# Side-chain substitutions in a nanobody directed at a deaminase domain

The target is a CMP/dCMP-type deaminase domain-containing protein, and the sequence used may represent a single domain of it.

Target sequence: MSRLDWKQYALMIAKVASARSEDPYQQVGACVLRKDHSVACVGYNGAPPGVEIDWSNRDERRARVIHAEANAFRYLRPQEGYLLAATLLPCRSCIQLAASYGIDKIVYADEYEKDDMAHKLCAEFGIELVKITPG

Starting nanobody (VHH, 119 residues): QVQLVESGGGLVQAGGSLRLSCAASGITFSNYAMGWYRQAPGKERELVAGIIIRNGIIYYADSVKGRFTISRDNAKNTVYLQMNSLKPEDTAVYYCAAESGGRDGLLYWGQGTQVTVSS

Modelled complex:
């Protein structure tokens, strides 16, 4: 069996993290590696503690759910992270946050539709954005 | 290109029934949440019923619970709204909507179909 490369490794950790999400529609996980490939932080999408969500109602979900990346970044110092792995293509706001934290690379496993703006923003911000299939 | 085509609207007397259909194209249906919104004259568009295609989780607005039923046919990329016990207050243009699974939450809209309930 082949040893996982670091991008696959981070993405598998993100996938494990996503398994804690209560979101029945989109369970999303995130993992940040440092340059030495140690794990800096993990996160999954969800409401803040004590907040109830009617998960079937779009407006309530969108108002209350914190993205996996944002939850992970709570534990990240600026310039500490190198590689962000997410189970689903990050939204534009999460790409902006990644840039502000100094993330160099984003890898993701899935997307529901192509998003040219995500690729354009990453290129402008100097972030490599790559889709990979989890090993 | 995403296209949503509604059908099934019309004029019906109070207490009657209608079945709306929405055929979707240009999407991977299982990656979407589908819904029906309605807009009466002078009012804002409101979510009436929704369904997450992948797992079948359903939402109904309180005003239609027990009277309306949303369903899907994955083979036809189609969602339905069975509307029973219709009231004059249900009169509106009904819009099919598709919410992408993408993190930006894009909504795509159909052209709408008129439902008129006479007293």
């Amino acid at each position: 069996m082949s040893r996982l490369d670091w991008k696959q490794y981070a993405l598998m950790i993100a996938k494990v993290a996503s398994a804690r999400s209560e979101d029945p529609y989109q369970q999303v996980g995130a993992c940040v590696l440092r340059k030495d490939h140690s794990v800096a932080c993990v996160g999954y999408n969800g409401a803040p503690p004590g907040v109830e969500i009617d998960w079937s109602n779009r407006d309530e979900r969108r108002a209350r759910v914190i993205h996996a990346e944002a939850n992970a970044f709570r534990y990240l110092r600026p310039q500490e992270g190198y590689l962000l792995a997410a189970t689903l293509l990050p939204c534009r706001s999460c790409i902006q946050l990644a840039a502000s934290y100094g993330i160099d690379k984003i890898v993701y496993a899935d997307e529901y539709e192509k998003d040219d703006m995500a690729h354009k923003l990453c290129a402008e911000f100097g972030i490599e954005l790559v889709k990979i299939t989890p090993g | 290109q995403v296209q949503l085509v509604e059908s099934g609207g019309g004029l019906v007397q109070a207490g009657g029934s209608l079945r709306l259909s929405c055929a979707a194209s240009g999407i991977t249906f299982s990656n979407y949440a589908m819904g029906w919104y309605r807009q009466a004259p002078g009012k804002e568009r409101e979510l009436v019923a929704g369904i997450i295609i992948r797992n079948g989780i359903i939402y109904y607005a309180d005003s239609v619970k027990g009277r309306f039923t949303i369903s899907r046919d994955n083979a036809k990329n189609t969602v339905y709204l069975q509307m029973n016990s219709l009231k004059p207050e249900d009169t509106a243009v009904y819009y099919c909507a598709a919410e992408s699974g993408g993190r930006d939450g894009l909504l795509y809209w159909g052209q709408g179909t008129q439902v008129t309930v006479s007293s």

The site on the target consists largely of loops, including D23–Q26, W55–S56, H67, L88–C91 and Y112–E113, together with the helical residues R58, R61, R62 and E69. Numbering is sequential along each chain and follows no antibody scheme. All structures and binding effects described here are computed, not measured. Each candidate is made from, and compared with, the best design so far, termed the baseline. Substitutions always refer to the nanobody.

## 1. Candidate E99Q

E99Q neutralizes a CDR3 glutamate that forms salt bridges with target R58 and R61 and a backbone hydrogen bond to Y25. The substitution is predicted to weaken binding and is discarded. No reliable pose emerges. Since glutamine is nearly the same size, the missing charge is the likely cause.

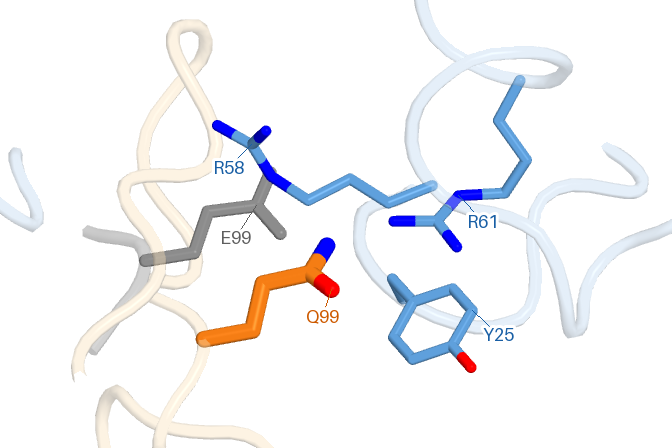
E99Q with target Y25, R58 and R61, showing the old side chain in gray, the new one in orange and target residues in blue. Each close-up shows one of several predicted models, with close polar atoms joined by dashes; only those that persist from model to model count as bonds in the text.

## 2. Candidate G101Y

G101Y places an aromatic ring on a CDR3 glycine that only grazes target Y25, Q26, L88 and Y112. Computed binding goes down, so the baseline stands. The complex cannot be modelled with confidence; tyrosine may be too bulky for the space between these loops.

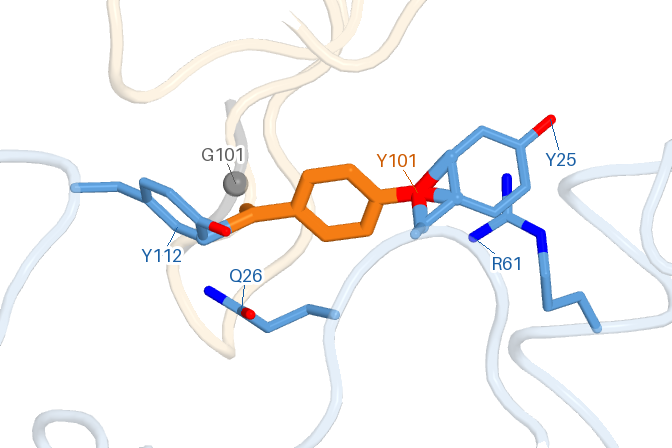
G101Y with target Y25, Q26, R61 and Y112.

## 3. Candidate G101I with G102N

G101I alters the same glycine, while G102N replaces its neighbor, which lies in marginal contact with target Q26 and Y112. Predicted affinity increases, and the pair enters the baseline.

I101 packs against target Q26 and Y112, whereas N102 merely brushes Y112 and E113. The pose shifts: nanobody L47 meets target S56, nanobody I52 meets P24, and nanobody D104 is no longer near the like-charged D115, although nanobody Y32 loses its hydrogen bond to E113. Isoleucine plausibly fills space that cannot accommodate tyrosine, but neither substitution can be credited alone.

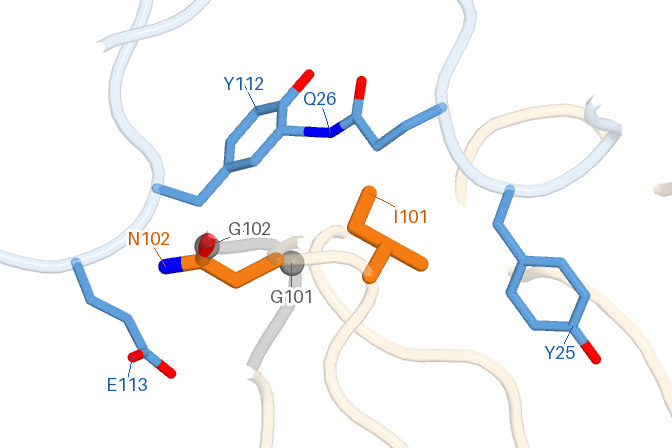
G101I and G102N with target Y25, Q26, Y112 and E113.

## 4. Candidate I52V

I52V shortens a CDR2 side chain that rests against target P24 and Y25. This candidate scores far below the baseline and is set aside. It has no dependable pose, which suggests that packing against the proline and tyrosine rings needs the full reach of isoleucine.

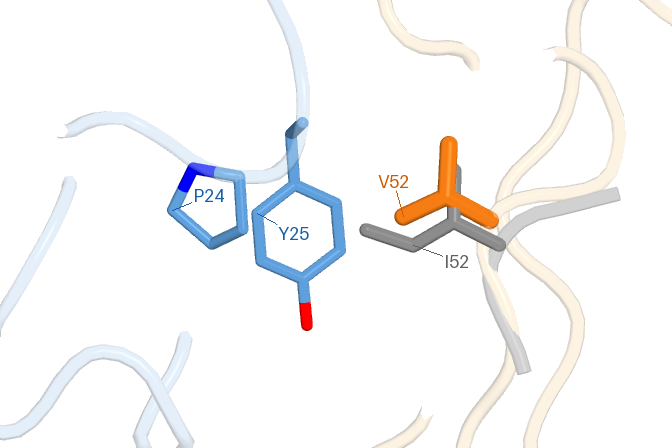
I52V with target P24 and Y25.

## 5. Candidate D104Y

D104Y replaces a CDR3 aspartate that now makes only faint contact with target R62 and C91. The change is predicted to strengthen binding and is carried forward.

Y104 packs against target C91 and D115 and hydrogen-bonds to D115 and the R92 backbone, while its own backbone bonds to R62. Nanobody Y32 and N102 both gain hydrogen bonds to target E113, and nanobody R103 packs against C91. Tyrosine probably suits this position because it offers a broad surface and a hydroxyl that can donate to an acidic neighbor.

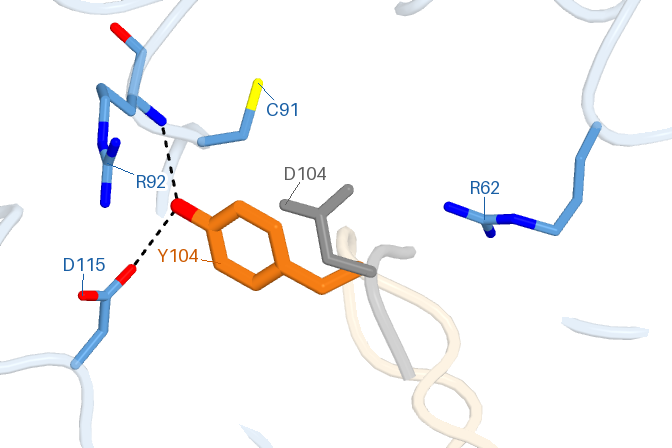
D104Y with target R62, C91, R92 and D115.

## 6. Candidate R54G

R54G removes a CDR2 side chain that lies against target Y112. Predicted affinity decreases sharply, and arginine is retained. No trustworthy pose is found. Lost packing may contribute, as may the added flexibility that glycine gives the loop.

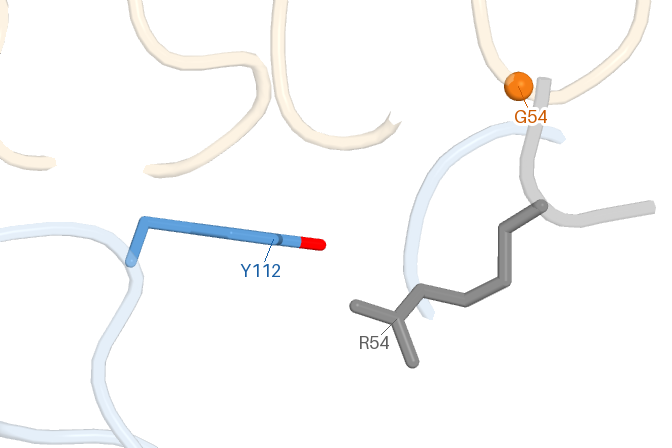
R54G with target Y112.

## 7. Candidate M34L

M34L is a conservative exchange at a CDR1 residue with no steady contact to the target. The candidate is far inferior by the score, lacks a reliable pose and is dropped. Interface contacts do not explain this result. The position usually points into the nanobody core, so an effect on loop support is conceivable.

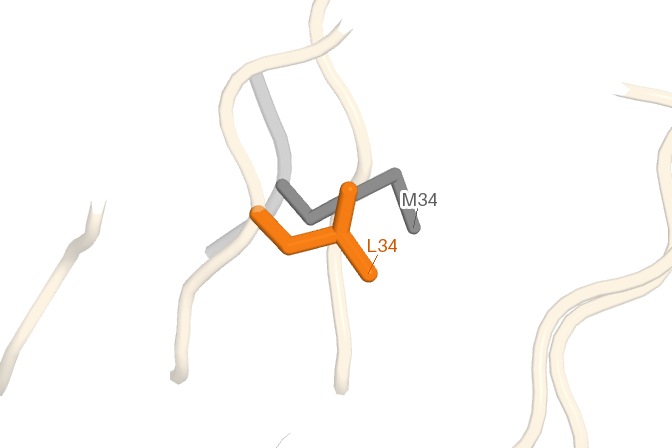
M34L, with no target residue close enough to be drawn.

## 8. Candidate I52S with R103N

I52S makes the residue against target P24 and Y25 small and polar. R103N replaces a CDR3 arginine that forms a salt bridge with target E69, hydrogen-bonds to H67 and the backbones of L88 and L89, and packs against H67, L88 and C91.

Computed binding goes down steeply, and neither change is kept. The pose becomes uncertain. Either substitution could be responsible: even valine is poorly tolerated at position 52, and asparagine lacks the length and charge of arginine.

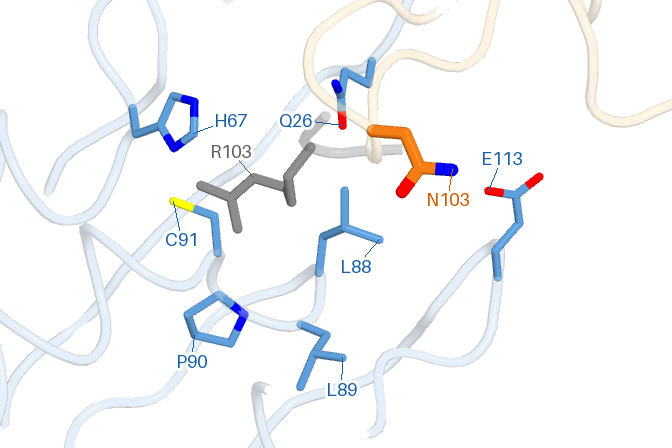
R103N, with the variant laid onto the earlier design's pose, beside target Q26, H67, L88, L89, P90, C91 and E113.

## 9. Candidate S100G

S100G deletes a small CDR3 side chain that is only in light contact with target E113. It is predicted to weaken binding greatly, and serine stays. No convincing complex is obtained. So slight a contact hardly accounts for the loss, which may instead reflect a looser CDR3 backbone.

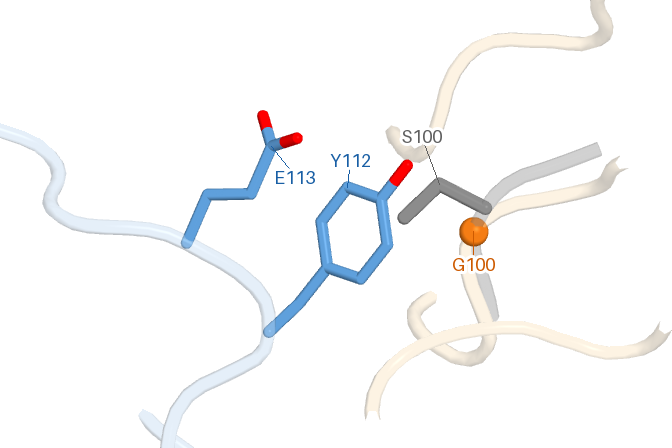
S100G with target Y112 and E113.

## 10. Candidate R54L

R54L puts a branched hydrophobic residue in place of the arginine against target Y112. The candidate scores well below the baseline and is rejected, with its pose unresolved. As neither leucine nor glycine stands in for arginine, its length or positive charge may matter, though the contacts do not establish which.

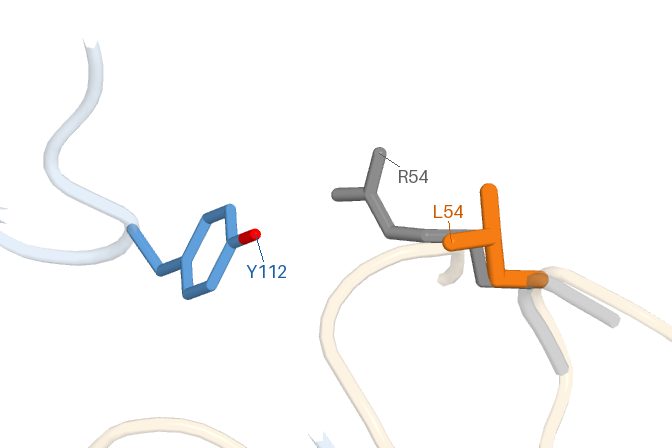
R54L, with the variant laid onto the earlier design's pose, beside target Y112.

## 11. Candidate R103Y

R103Y exchanges the arginine that engages target H67, E69, L88, L89 and C91 for an aromatic residue. Predicted affinity falls by a large margin, leaving the baseline unchanged. No pose is well supported. Like asparagine, tyrosine cannot form the salt bridge or reproduce the guanidinium group's spread of hydrogen-bond donors, so bulk alone appears insufficient.

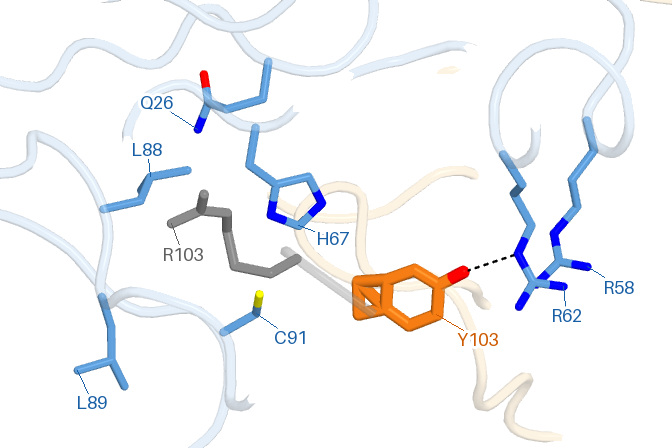
R103Y with target Q26, R58, R62, H67, L88, L89 and C91.

## 12. Candidate N31D with L107N

N31D adds a charge to a CDR1 residue that packs against target Y112 and hydrogen-bonds to its backbone. L107N makes the CDR3 residue resting on target R58 polar. Together they are far inferior by the score and are not adopted.

The complex has no credible pose. Aspartate loses the amide donor and brings negative charge toward the loop bearing target E113, while asparagine offers R58 less surface than leucine. The two effects cannot be separated.

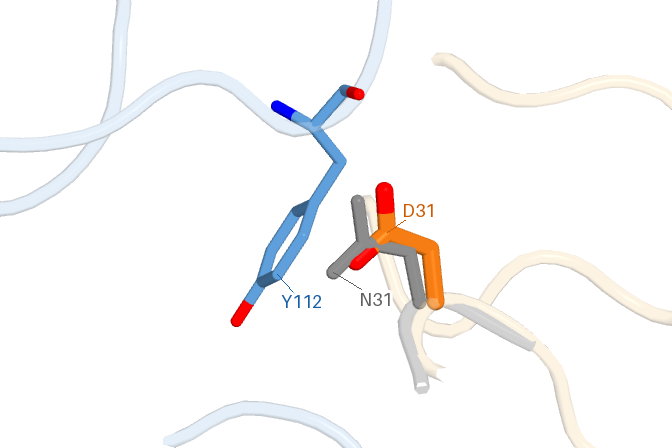
N31D with target Y112.

## 13. Candidate Y59F

Y59F removes the hydroxyl from a CDR2 ring that packs against target W55 and S56. Computed binding goes up, and this becomes the baseline.

F59 keeps those contacts and also reaches target Y25, although nanobody R54 loses its packing against Y112. The hydroxyl has no evident partner on the target, and its removal probably lets the ring settle better between the aromatic residues.

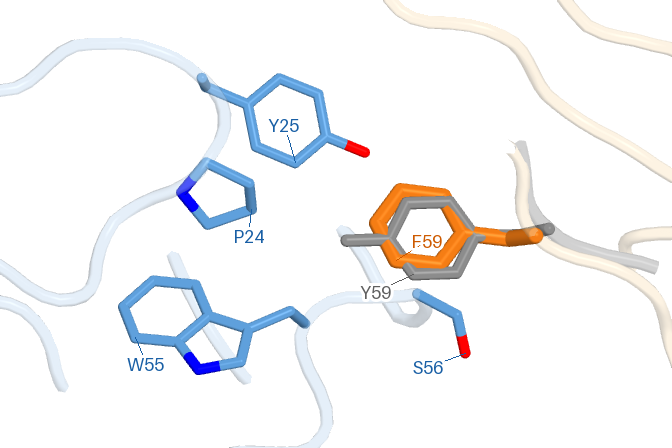
Y59F with target P24, Y25, W55 and S56.

## 14. Candidate L106N

L106N introduces an amide at a CDR3 leucine that scarcely reaches target R58. The candidate is superior by the score, and the substitution is kept.

N106 hydrogen-bonds to target E113, plausibly turning an underused hydrophobic position into a useful polar one. Other contacts also change. Nanobody R54 returns to target Y112, and nanobody Y104 gains packing and a hydrogen bond with D23 while losing its bond to the R92 backbone. Both R103 and Y104 of the nanobody give up packing against target C91.

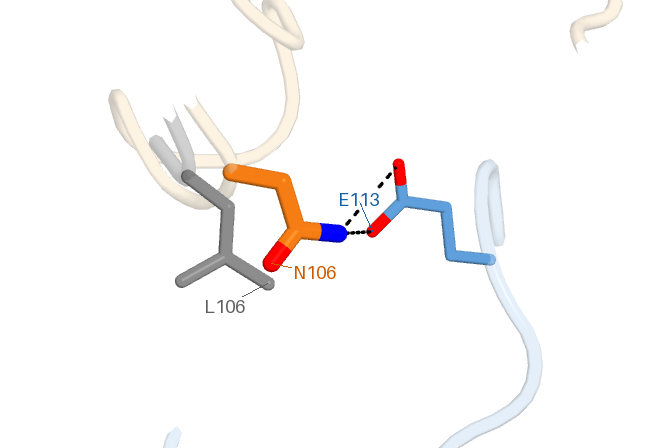
L106N with target E113.

## 15. Candidate E99F

E99F substitutes a hydrophobic ring for the glutamate that packs against target R58 and forms salt bridges with R58 and R61. Predicted affinity decreases markedly, so glutamate remains. The pose cannot be determined reliably. Although aromatic rings can stack on arginine, this result and E99Q both point to a need for negative charge.

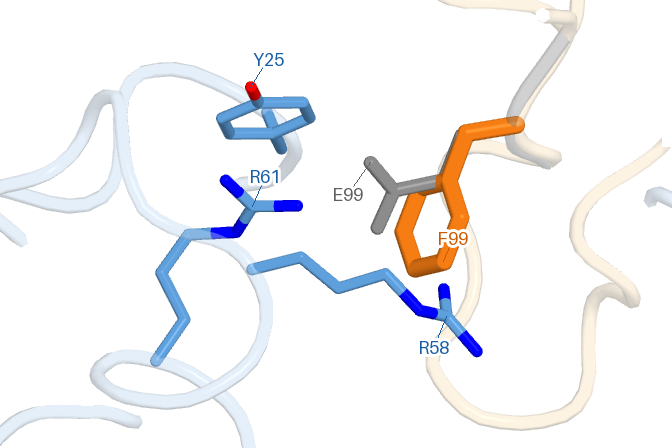
E99F, with the variant laid onto the earlier design's pose, beside target Y25, R58 and R61.

## 16. Candidate F59M

F59M replaces the ring against target Y25, W55 and S56 with a flexible hydrophobic chain. The substitution is predicted to weaken binding and is not retained. M59 still meets Y25 and S56 but loses W55. Tyrosine and phenylalanine both reach that tryptophan, which suggests that ring shape matters alongside hydrophobicity.

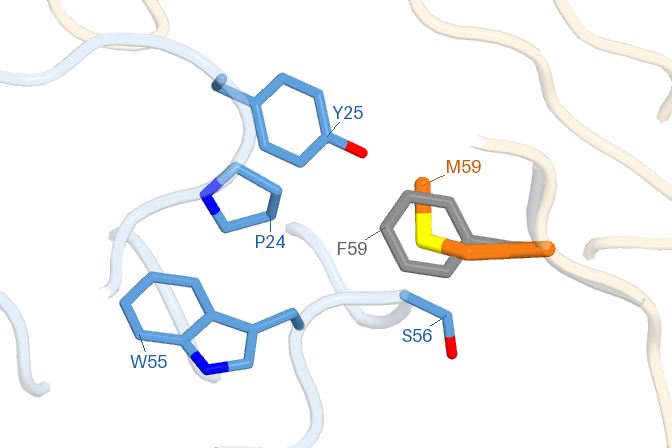
F59M with target P24, Y25, W55 and S56.

## 17. Candidate L107Q

L107Q introduces a long polar side chain where leucine lies against target R58. Computed binding is essentially unchanged, and the baseline keeps leucine.

Q107 preserves the packing and adds a hydrogen bond to R58, whose benefit may be offset by the cost of desolvation. Polarity is therefore tolerated here, although this does not clear the shorter asparagine of a part in the result for candidate 12.

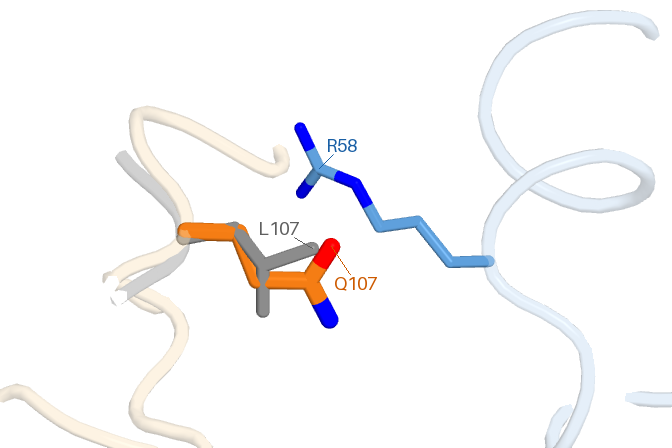
L107Q with target R58.

## The final design and the preferences of the site

The best design overall is candidate 14, which carries Y59F, G101I, G102N, D104Y and L106N. Its predicted binding is far stronger than that of the starting nanobody, and its interface is modelled with confidence.

Final sequence: QVQLVESGGGLVQAGGSLRLSCAASGITFSNYAMGWYRQAPGKERELVAGIIIRNGIIFYADSVKGRFTISRDNAKNTVYLQMNSLKPEDTAVYYCAAESINRYGNLYWGQGTQVTVSS

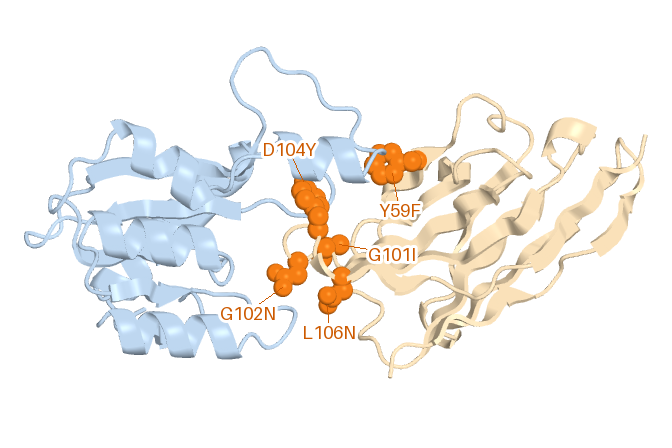
The final complex, with the target in pale blue, the nanobody in pale orange and the side chains that differ from the start as orange spheres.

The predictions favor charged anchors in CDR3: glutamate at nanobody position 99, facing target R58 and R61, and arginine at 103, engaging target E69, H67 and the L88–L89 backbone.

Around target P24 and Y25, they favor closely fitted hydrophobic residues, namely isoleucine at 52 and phenylalanine at 59, the latter also reaching W55. Isoleucine at 101 spans target Y25 and Y112, though it is supported only in combination with asparagine at 102. Tyrosine suits position 104, where in the final model it hydrogen-bonds to target D23 and packs against D23, Y25, R61, R62 and V65.

Target E113 is served by neutral hydrogen-bond donors, nanobody Y32, S100 and N106, while position 107 accepts either leucine or glutamine against target R58. Nanobody M34, R54 and S100 are best preserved, even though their contacts do not fully explain their sensitivity.

The predictions disfavor removing the charge at 99 or 103, shortening the side chain at 52, losing the ring at 59, placing tyrosine at 101, introducing glycine at 54 or 100, and combining N31D with L107N.